Target, a bacterial mRNA interferase: MVVKYTPKQKDIVYVDFNPTKGHEQKGYRPAVVISTDTFNKFTKMVIVCPITSNTKEFPTHYLLKETKQVTGSVLCEHIRSIDYEDRKVKFVEKMTDNDFSYVMSLLEACLSE

Starting nanobody, numbered sequentially along the chain: EVQLVESGGGLVQAGGSLGLSCSASGLVSKFNLLGWYRQAPGKQREFVARILSPRRAEYADTVKGRFTISRDNAKNTVYLQMNSLKPEDTAVYYCSSETPQGRDYWGQGTLVTVSS

Folding the sequences together gives this model.
């Protein structure tokens, strides 16, 4: 088995989700890797939050401030796990500590009173 | 519509302590970045402290080790504990709330006077 790219925490990646018919030529959707490097290596999975260009005001949607390539909002409530060996995952850029810290705080707020 | 109301300001001797609180009315979610700023007479408003979560607080260098920010999401309240106060800490202290989309709300301010 050859593993060329192992996603790391704070990486912004494109993930090949099962696209709807209207978008078949892309198939990729941006997301940020939340899970730790150790988790990713051990499980062959990643936990991610998708990023959308539809930036409506909603309490758990974090508007990215410091990214260079990807624009939009992180959908913290849409956190999900994926098997990155079975899906096409492409690195784009690493999220800054400032943006990532806010994302983590929103995730914590979703899980704790 | 969010309204922020500070309390706890007053006169205190240098070296003393004072606790500020800021209560929010309206929909201030636990997802907002809460903070404190201050403005001394004739100066620009400056950052004091802000808090994202209990483990993610930031402080201005001038207050590190003396001031502590905390939040109580159940009461919709943010606190600023000020210890080892100095005359240069004299200012109007403002509470702030920022949504994850960058919209800001501000309180009216509470005066803190630190005498020699």
């Amino acid at each position: 088995m050859v593993v060329k790219y192992t996603p790391k925490q704070k990486d912004i990646v494109y993930v090949d989700f099962n696209p709807t018919k209207g978008h078949e030529q892309k198939g990729y959707r941006p997301a940020v890797v939340i899970s730790t490097d150790t988790f990713n290596k051990f499980t062959k999975m990643v936990i991610v939050c998708p990023i959308t260009s539809n930036t409506k005001e909603f309490p758990t949607h974090y508007l990215l401030k410091e990214t260079k390539q990807v624009t939009g909002s992180v959908l913290c409530e849409h956190i999900r796990s994926i098997d990155y060996e079975d899906r096409k995952v492409k690195f784009v850029e690493k999220m800054t500590d400032n943006d990532f810290s806010y994302v983590m705080s929103l995730l914590e707020a979703c899980l704790s009173e | 519509e969010v309204q922020l109301v500070e309390s706890g300001g007053g006169l205190v001797q240098a070296g003393g302590s004072l606790g500020l609180s800021c209560s929010a009315s309206g929909l201030v979610s636990k997802f907002n970045l809460l903070g404190w700023y201050r403005q001394a007479p004739g100066k620009q408003r400056e950052f004091v402290a802000r808090i994202l979560s209990p483990r993610r607080a930031e402080y201005a260098d001038t207050v590190k080790g003396r001031f502590t920010i905390s939040r109580d999401n159940a009461k919709n309240t943010v606190y600023l504990q000020m210890n080892s106060l100095k005359p240069e800490d004299t200012a109007v202290y403002y509470c702030s709330s920022e949504t994850p989309q960058g919209r800001d709300y501000w309180g009216q301010g509470t005066l803190v006077t630190v005498s020699s």

All structures and effects on binding described here were computed, and none was measured in an experiment.

## Variant 1: F31V+L52F

In the starting nanobody, F31 in CDR1 lay against target P59, T60, L106, A109 and C110, and L52 in CDR2 against target S101, Y102 and S105. Mutating both made predicted binding much weaker, so the start remained the working design. No reliable pose emerged. Valine may have underfilled one site, or phenylalanine crowded the other.

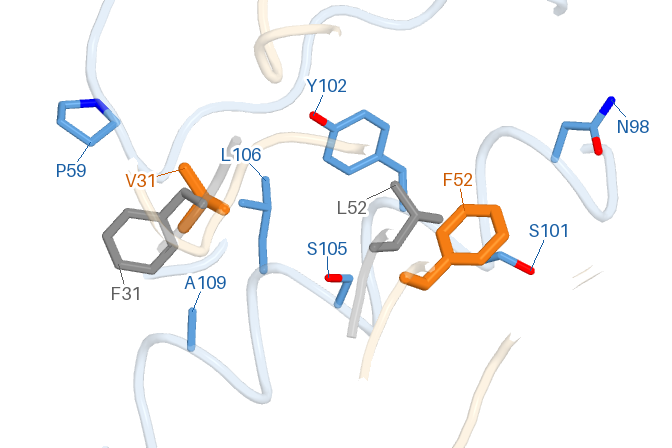
F31V+L52F near target P59, Y102, S105 and L106, with old side chains gray, new ones orange and target residues blue. These views use one predicted model apiece and draw its polar contacts as dashes; the text follows the consensus of the predictions, so the two can differ.

## Variant 2: F31Y+S53D+E98T

Besides the well-packed F31, this variant changed binder S53, which grazed target S105 and E108, and E98, whose backbone hydrogen-bonded to target Y102. Predicted binding was weaker. The complex could not be modelled confidently, though an aspartate near target E108 might have been repelled.

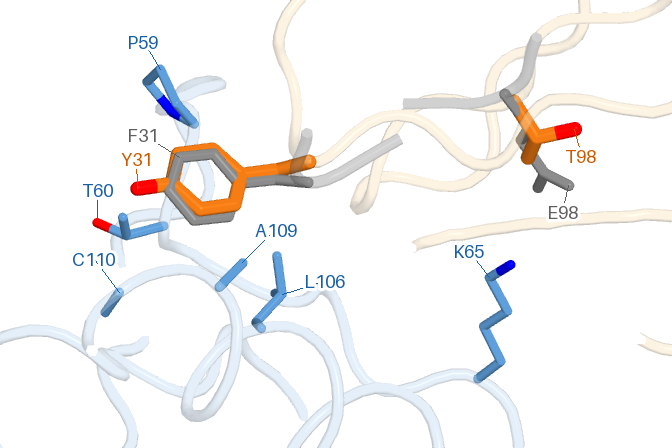
F31Y+E98T with target P59, T60, K65 and L106.

## Variant 3: S29N+S53N

Both binder serines were marginal contacts, S29 with target P59 and S53 with target S105 and E108. Predicted binding hardly changed, and neither mutation was kept. N29 stayed peripheral, while N53 hydrogen-bonded to target E108, perhaps merely replacing bonds to water.

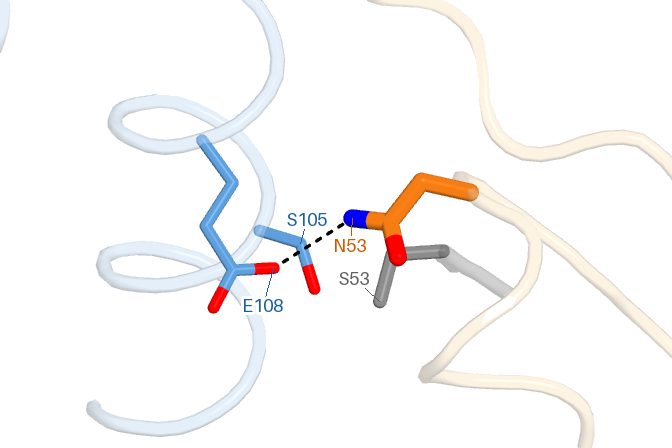
S53N beside target S105 and E108.

## Variant 4: F31Y+S53I

Binder F31 spanned the target's P59 loop and the helix carrying L106 and A109, while S53 scarcely reached that helix. Predicted binding became much stronger, and this variant became the working design.

Y31 kept the old ring's contacts except target C110. I53 packed against target S105, E108 and A109, and binder E58 gained a hydrogen bond to target S101. Isoleucine plausibly helped by covering more of the helix, but neither mutation was tested alone.

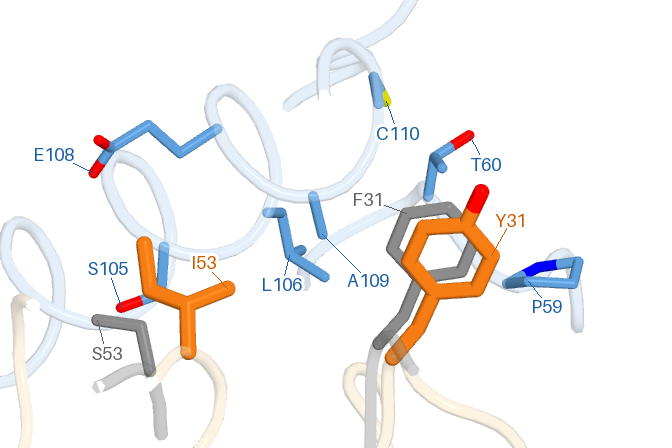
F31Y+S53I with target P59, T60, S105, E108 and A109.

## Variant 5: Y31D+E98Y

Binder Y31 rested on target P59, T60, L106 and A109, and in the working design E98 formed a salt bridge with target K65. Replacing them weakened predicted binding sharply, and no dependable pose was found. Putting a charge on a largely nonpolar patch and removing the salt bridge were both likely costs.

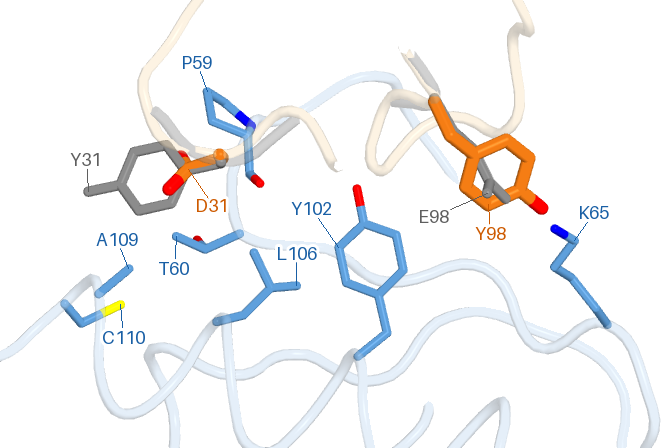
Y31D+E98Y laid onto the earlier design's pose, near target P59, K65, Y102 and L106.

## Variant 6: N32S+P100L

Binder N32 only brushed target Y102, whereas P100 in CDR3 nestled against target Y62, Y102 and L106 and shared a backbone hydrogen bond with L63. Predicted binding was far weaker, and the pose uncertain. Leucine may have lost a loop shape that the rigid proline supported.

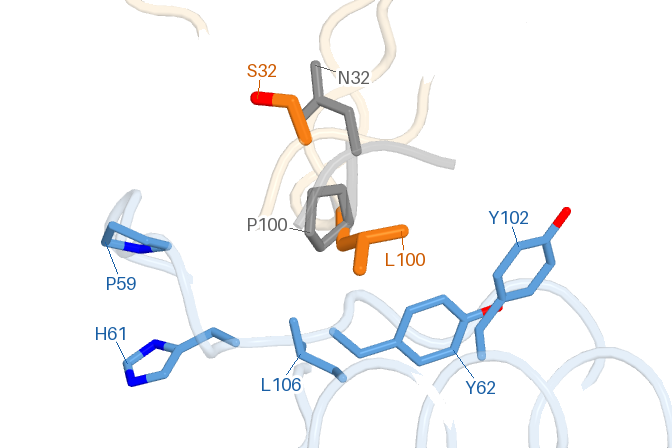
N32S+P100L with target Y62, Y102 and L106.

## Variant 7: K30R+I53S

Binder K30 hydrogen-bonded to the backbone of target A109 and S112, and I53 covered target S105, E108 and A109. The pair gave weaker predicted binding. R30 kept those bonds and added a salt bridge to target E113, while S53 hydrogen-bonded to E108. These polar gains apparently failed to offset lost packing along the target helix, including that of binder R56 on M104.

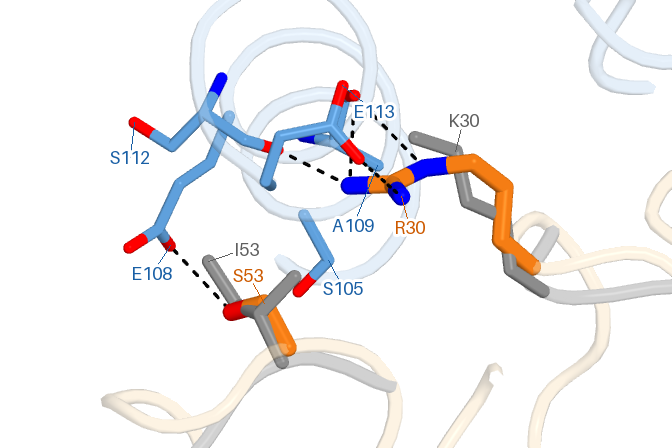
K30R+I53S with target S105, E108, A109, S112 and E113.

## Variant 8: L52S+E58D+E98Q

Binder L52 touched target Y102 and S105, E58 hydrogen-bonded to target S101, and E98 paired with target K65. Predicted binding weakened. S52 barely reached S105, D58 had no stable partner, and Q98 kept only its backbone bond to Y102. Any of these losses could have contributed.

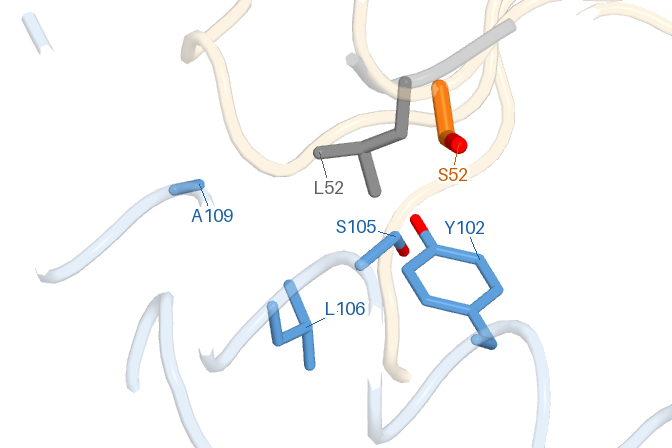
L52S near target Y102, S105, L106 and A109.

## Variant 9: L52S+P54H+E98Q

Binder L52 and E98, with the same contacts, changed alongside P54, which had no lasting contact. Predicted binding was about the same, and the working design stood.

H54 lay against target E108, A109 and S112 and hydrogen-bonded to the E113 backbone, while binder R50 reached the backbone of target N98. These gains seemingly balanced reduced packing at binder positions 52 and 53 and the lost salt bridges of E98 and R55.

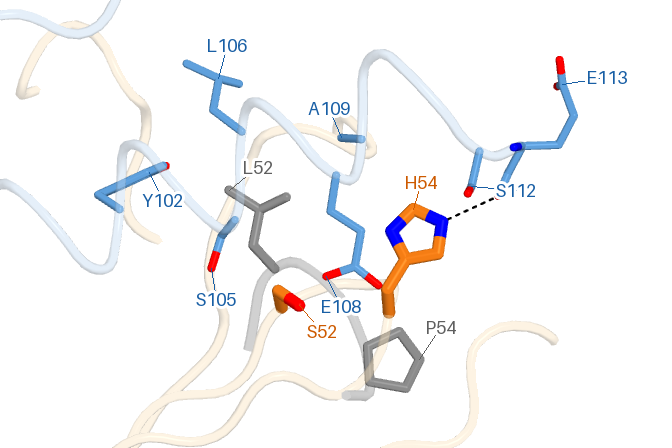
L52S+P54H with target S105, E108, A109, S112 and E113.

## Variant 10: Y31F+L33P

Binder Y31 and L33 both hydrogen-bonded to target Y102 through their backbones, and L33 also packed against it. Predicted binding was much weaker. F31 and P33 retained the packing, but both bonds disappeared. Since F31 had made its bond in the starting design, proline, which lacks an amide hydrogen and restricts the backbone, probably disturbed CDR1.

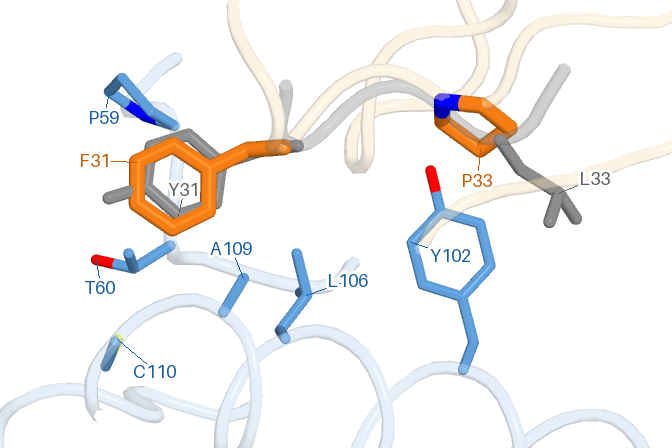
Y31F+L33P with target P59, Y102, L106 and C110.

## Variant 11: L33P+L34M

Binder L33 sat against target Y102, while its neighbour L34 had no steady contact. Mutating them greatly weakened predicted binding and left no trustworthy pose. This again suggested that proline suited position 33 poorly, although methionine may have contributed.

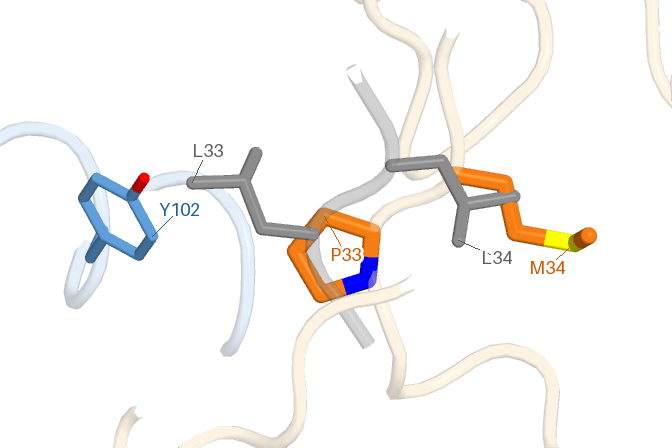
L33P+L34M beside target Y102.

## Variant 12: L52S+P54H+R55G

Binder L52 packed against target Y102 and S105, P54 had no regular partner, and R55 formed a salt bridge with target E108. Predicted binding was stronger, and all three mutations entered the working design.

H54 met target A109 and S112 and bonded to the E113 backbone. Binder R50 bonded to the target N98 backbone, and binder E98 packed against Y102. The R55 salt bridge and much of the packing at positions 52 and 53 were lost. The advantage over variant 9 could have come from glycine's flexibility, from keeping E98, or both.

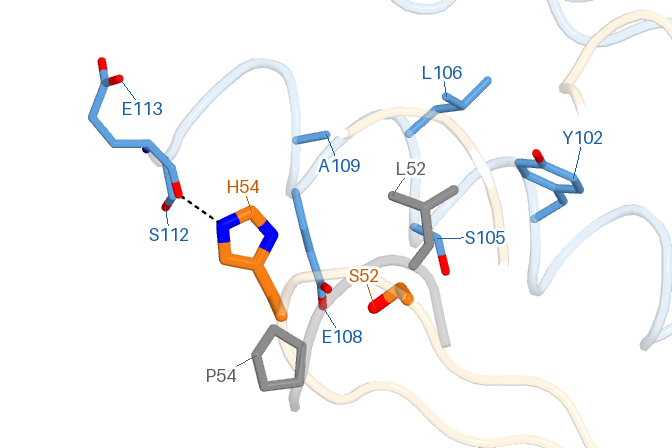
L52S+P54H with target Y102, S105, A109, S112 and E113.

## Variant 13: K30N+R56W+E58H

Binder K30 held the backbone of target A109 and S112, R56 lay along target M104 and S105 and paired with E108, and E58 touched target S101. Predicted binding turned far weaker, with no convincing pose. Asparagine probably lacked lysine's reach, and tryptophan could not replace arginine's charge.

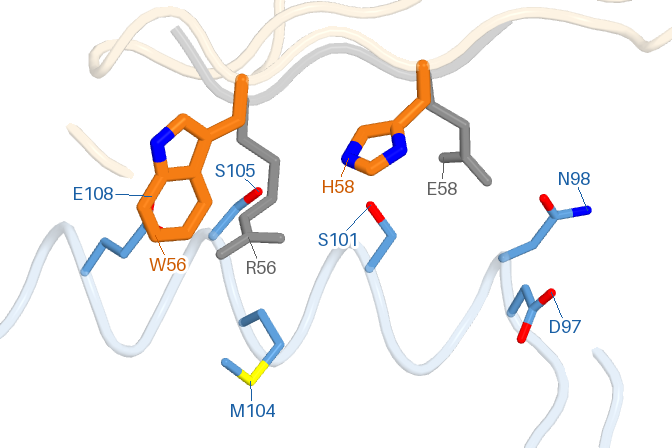
R56W+E58H laid onto the earlier design's pose, near target S101, M104, S105 and E108.

## Variant 14: T99Y+P100L+R103W

In CDR3, T99 grazed target Y102, P100 contacted target Y62, L63, Y102 and L106, and R103 formed a salt bridge with target E57. Much weaker predicted binding followed. The nanobody could not be placed reliably, perhaps because the bulky replacements reshaped the loop while removing its charge pair.

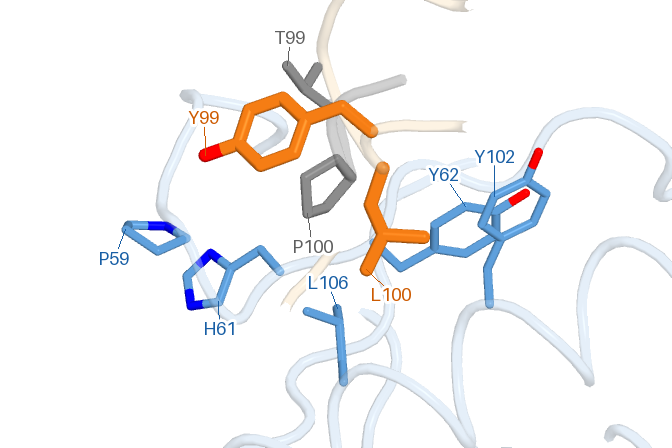
T99Y+P100L with target H61, Y62, Y102 and L106.

## Variant 15: K30R+R50L

Both binder residues bonded to the target backbone, K30 at A109 and S112 and R50 at N98. Predicted binding came out weaker. R30 added a bond to the target E113 backbone, but L50 had no stable contact, and binder residues 30 and 54 no longer packed against A109. The losses presumably outweighed the gain.

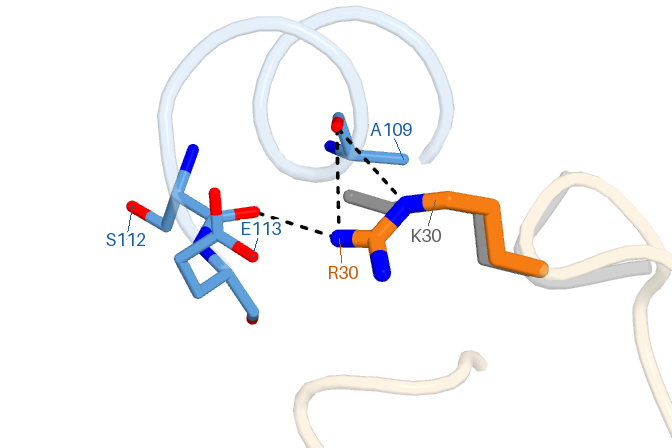
K30R beside target A109, S112 and E113.

## Variant 16: N32G+L33Q+R50K

Binder N32 skimmed target Y102, L33 packed against and bonded to it, and R50 reached target N98. This combination weakened predicted binding greatly. With no reliable pose the cause was unclear, though a looser, more polar CDR1 may have fitted Y102 poorly.

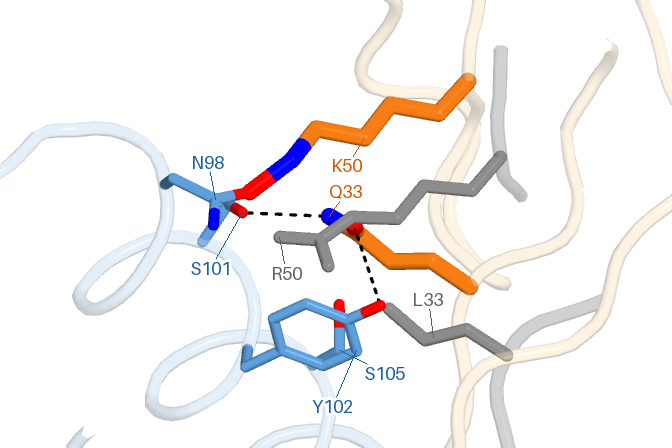
L33Q+R50K with target N98, S101, Y102 and S105.

## Variant 17: E58D+D104I

Binder E58 rested against target S101, and D104 in CDR3 had no consistent contact. Predicted binding grew stronger, making this the working design. The shorter D58 hydrogen-bonded to S101, while I104 stayed off the target. Binder L33 lost its backbone bond to target Y102, and P100 its packing on Y62. The new bond may have helped, but the contacts did not fully explain the gain.

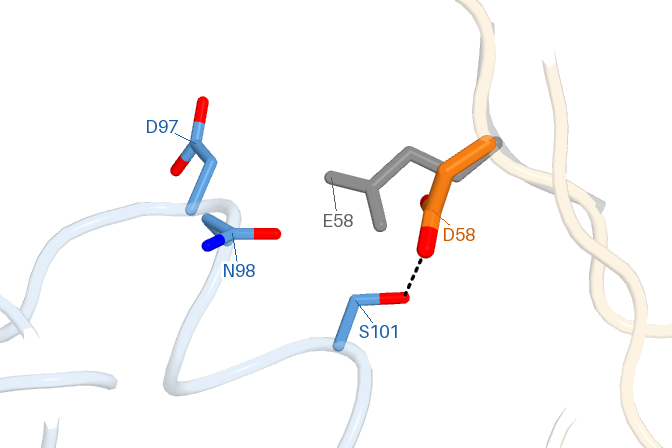
E58D near target D97, N98 and S101.

## Variant 18: L33M+Q101K

Binder L33 touched target Y102, while Q101 lay against target E57 and bonded to the backbone of F58 and H61. Predicted binding was much weaker. M33 kept the packing and regained the backbone bond to Y102. K101 bonded instead to target S73 and the backbone of T55 and K56. Glutamine can both donate and accept hydrogen bonds, so losing it was a plausible cause, though not one tested alone.

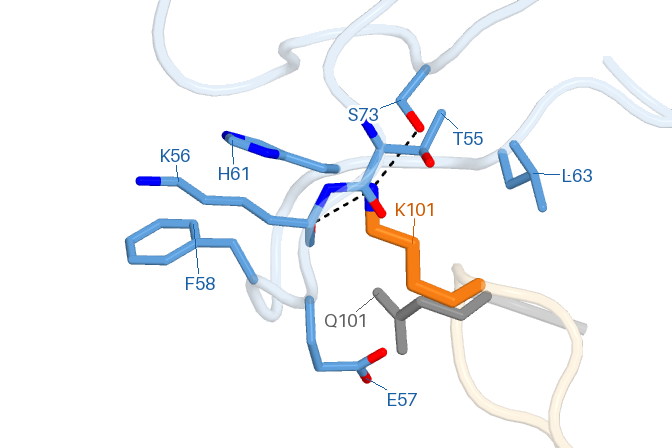
Q101K with target T55, K56, E57, F58, H61 and S73.

## Final design and what the predictions favored

Variant 17 was the best overall, carrying F31Y+L52S+S53I+P54H+R55G+E58D+D104I, with much stronger predicted binding than the start.

Final sequence: EVQLVESGGGLVQAGGSLGLSCSASGLVSKYNLLGWYRQAPGKQREFVARISIHGRADYADTVKGRFTISRDNAKNTVYLQMNSLKPEDTAVYYCSSETPQGRIYWGQGTLVTVSS

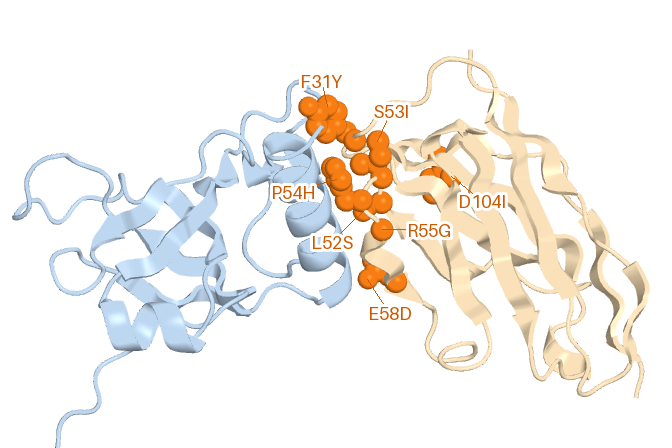
The final complex, with the target pale blue, the binder pale orange and side chains that differ from the start as orange spheres.

The predictions favored a largely nonpolar core: an aromatic ring at binder position 31 against target P59, T60, L106 and A109, with binder L33 and P100 around target Y102. Polar side chains surrounded it. Binder K30, R50, H54 and Q101 bonded to the target backbone, and D58 to target S101. Binder R56, E98 and R103 met opposite charges at target E108, K65 and E57, respectively. In CDR2, gains came with isoleucine at 53 and later with histidine at 54 alongside small residues at 52 and 55.

The predictions argued against small or charged residues at binder position 31, proline at 33, arginine at 30, and replacing R56, P100 or Q101, although each was tested only alongside other mutations. Extra hydrogen bonds or salt bridges did not reliably strengthen predicted binding, especially when packing was lost.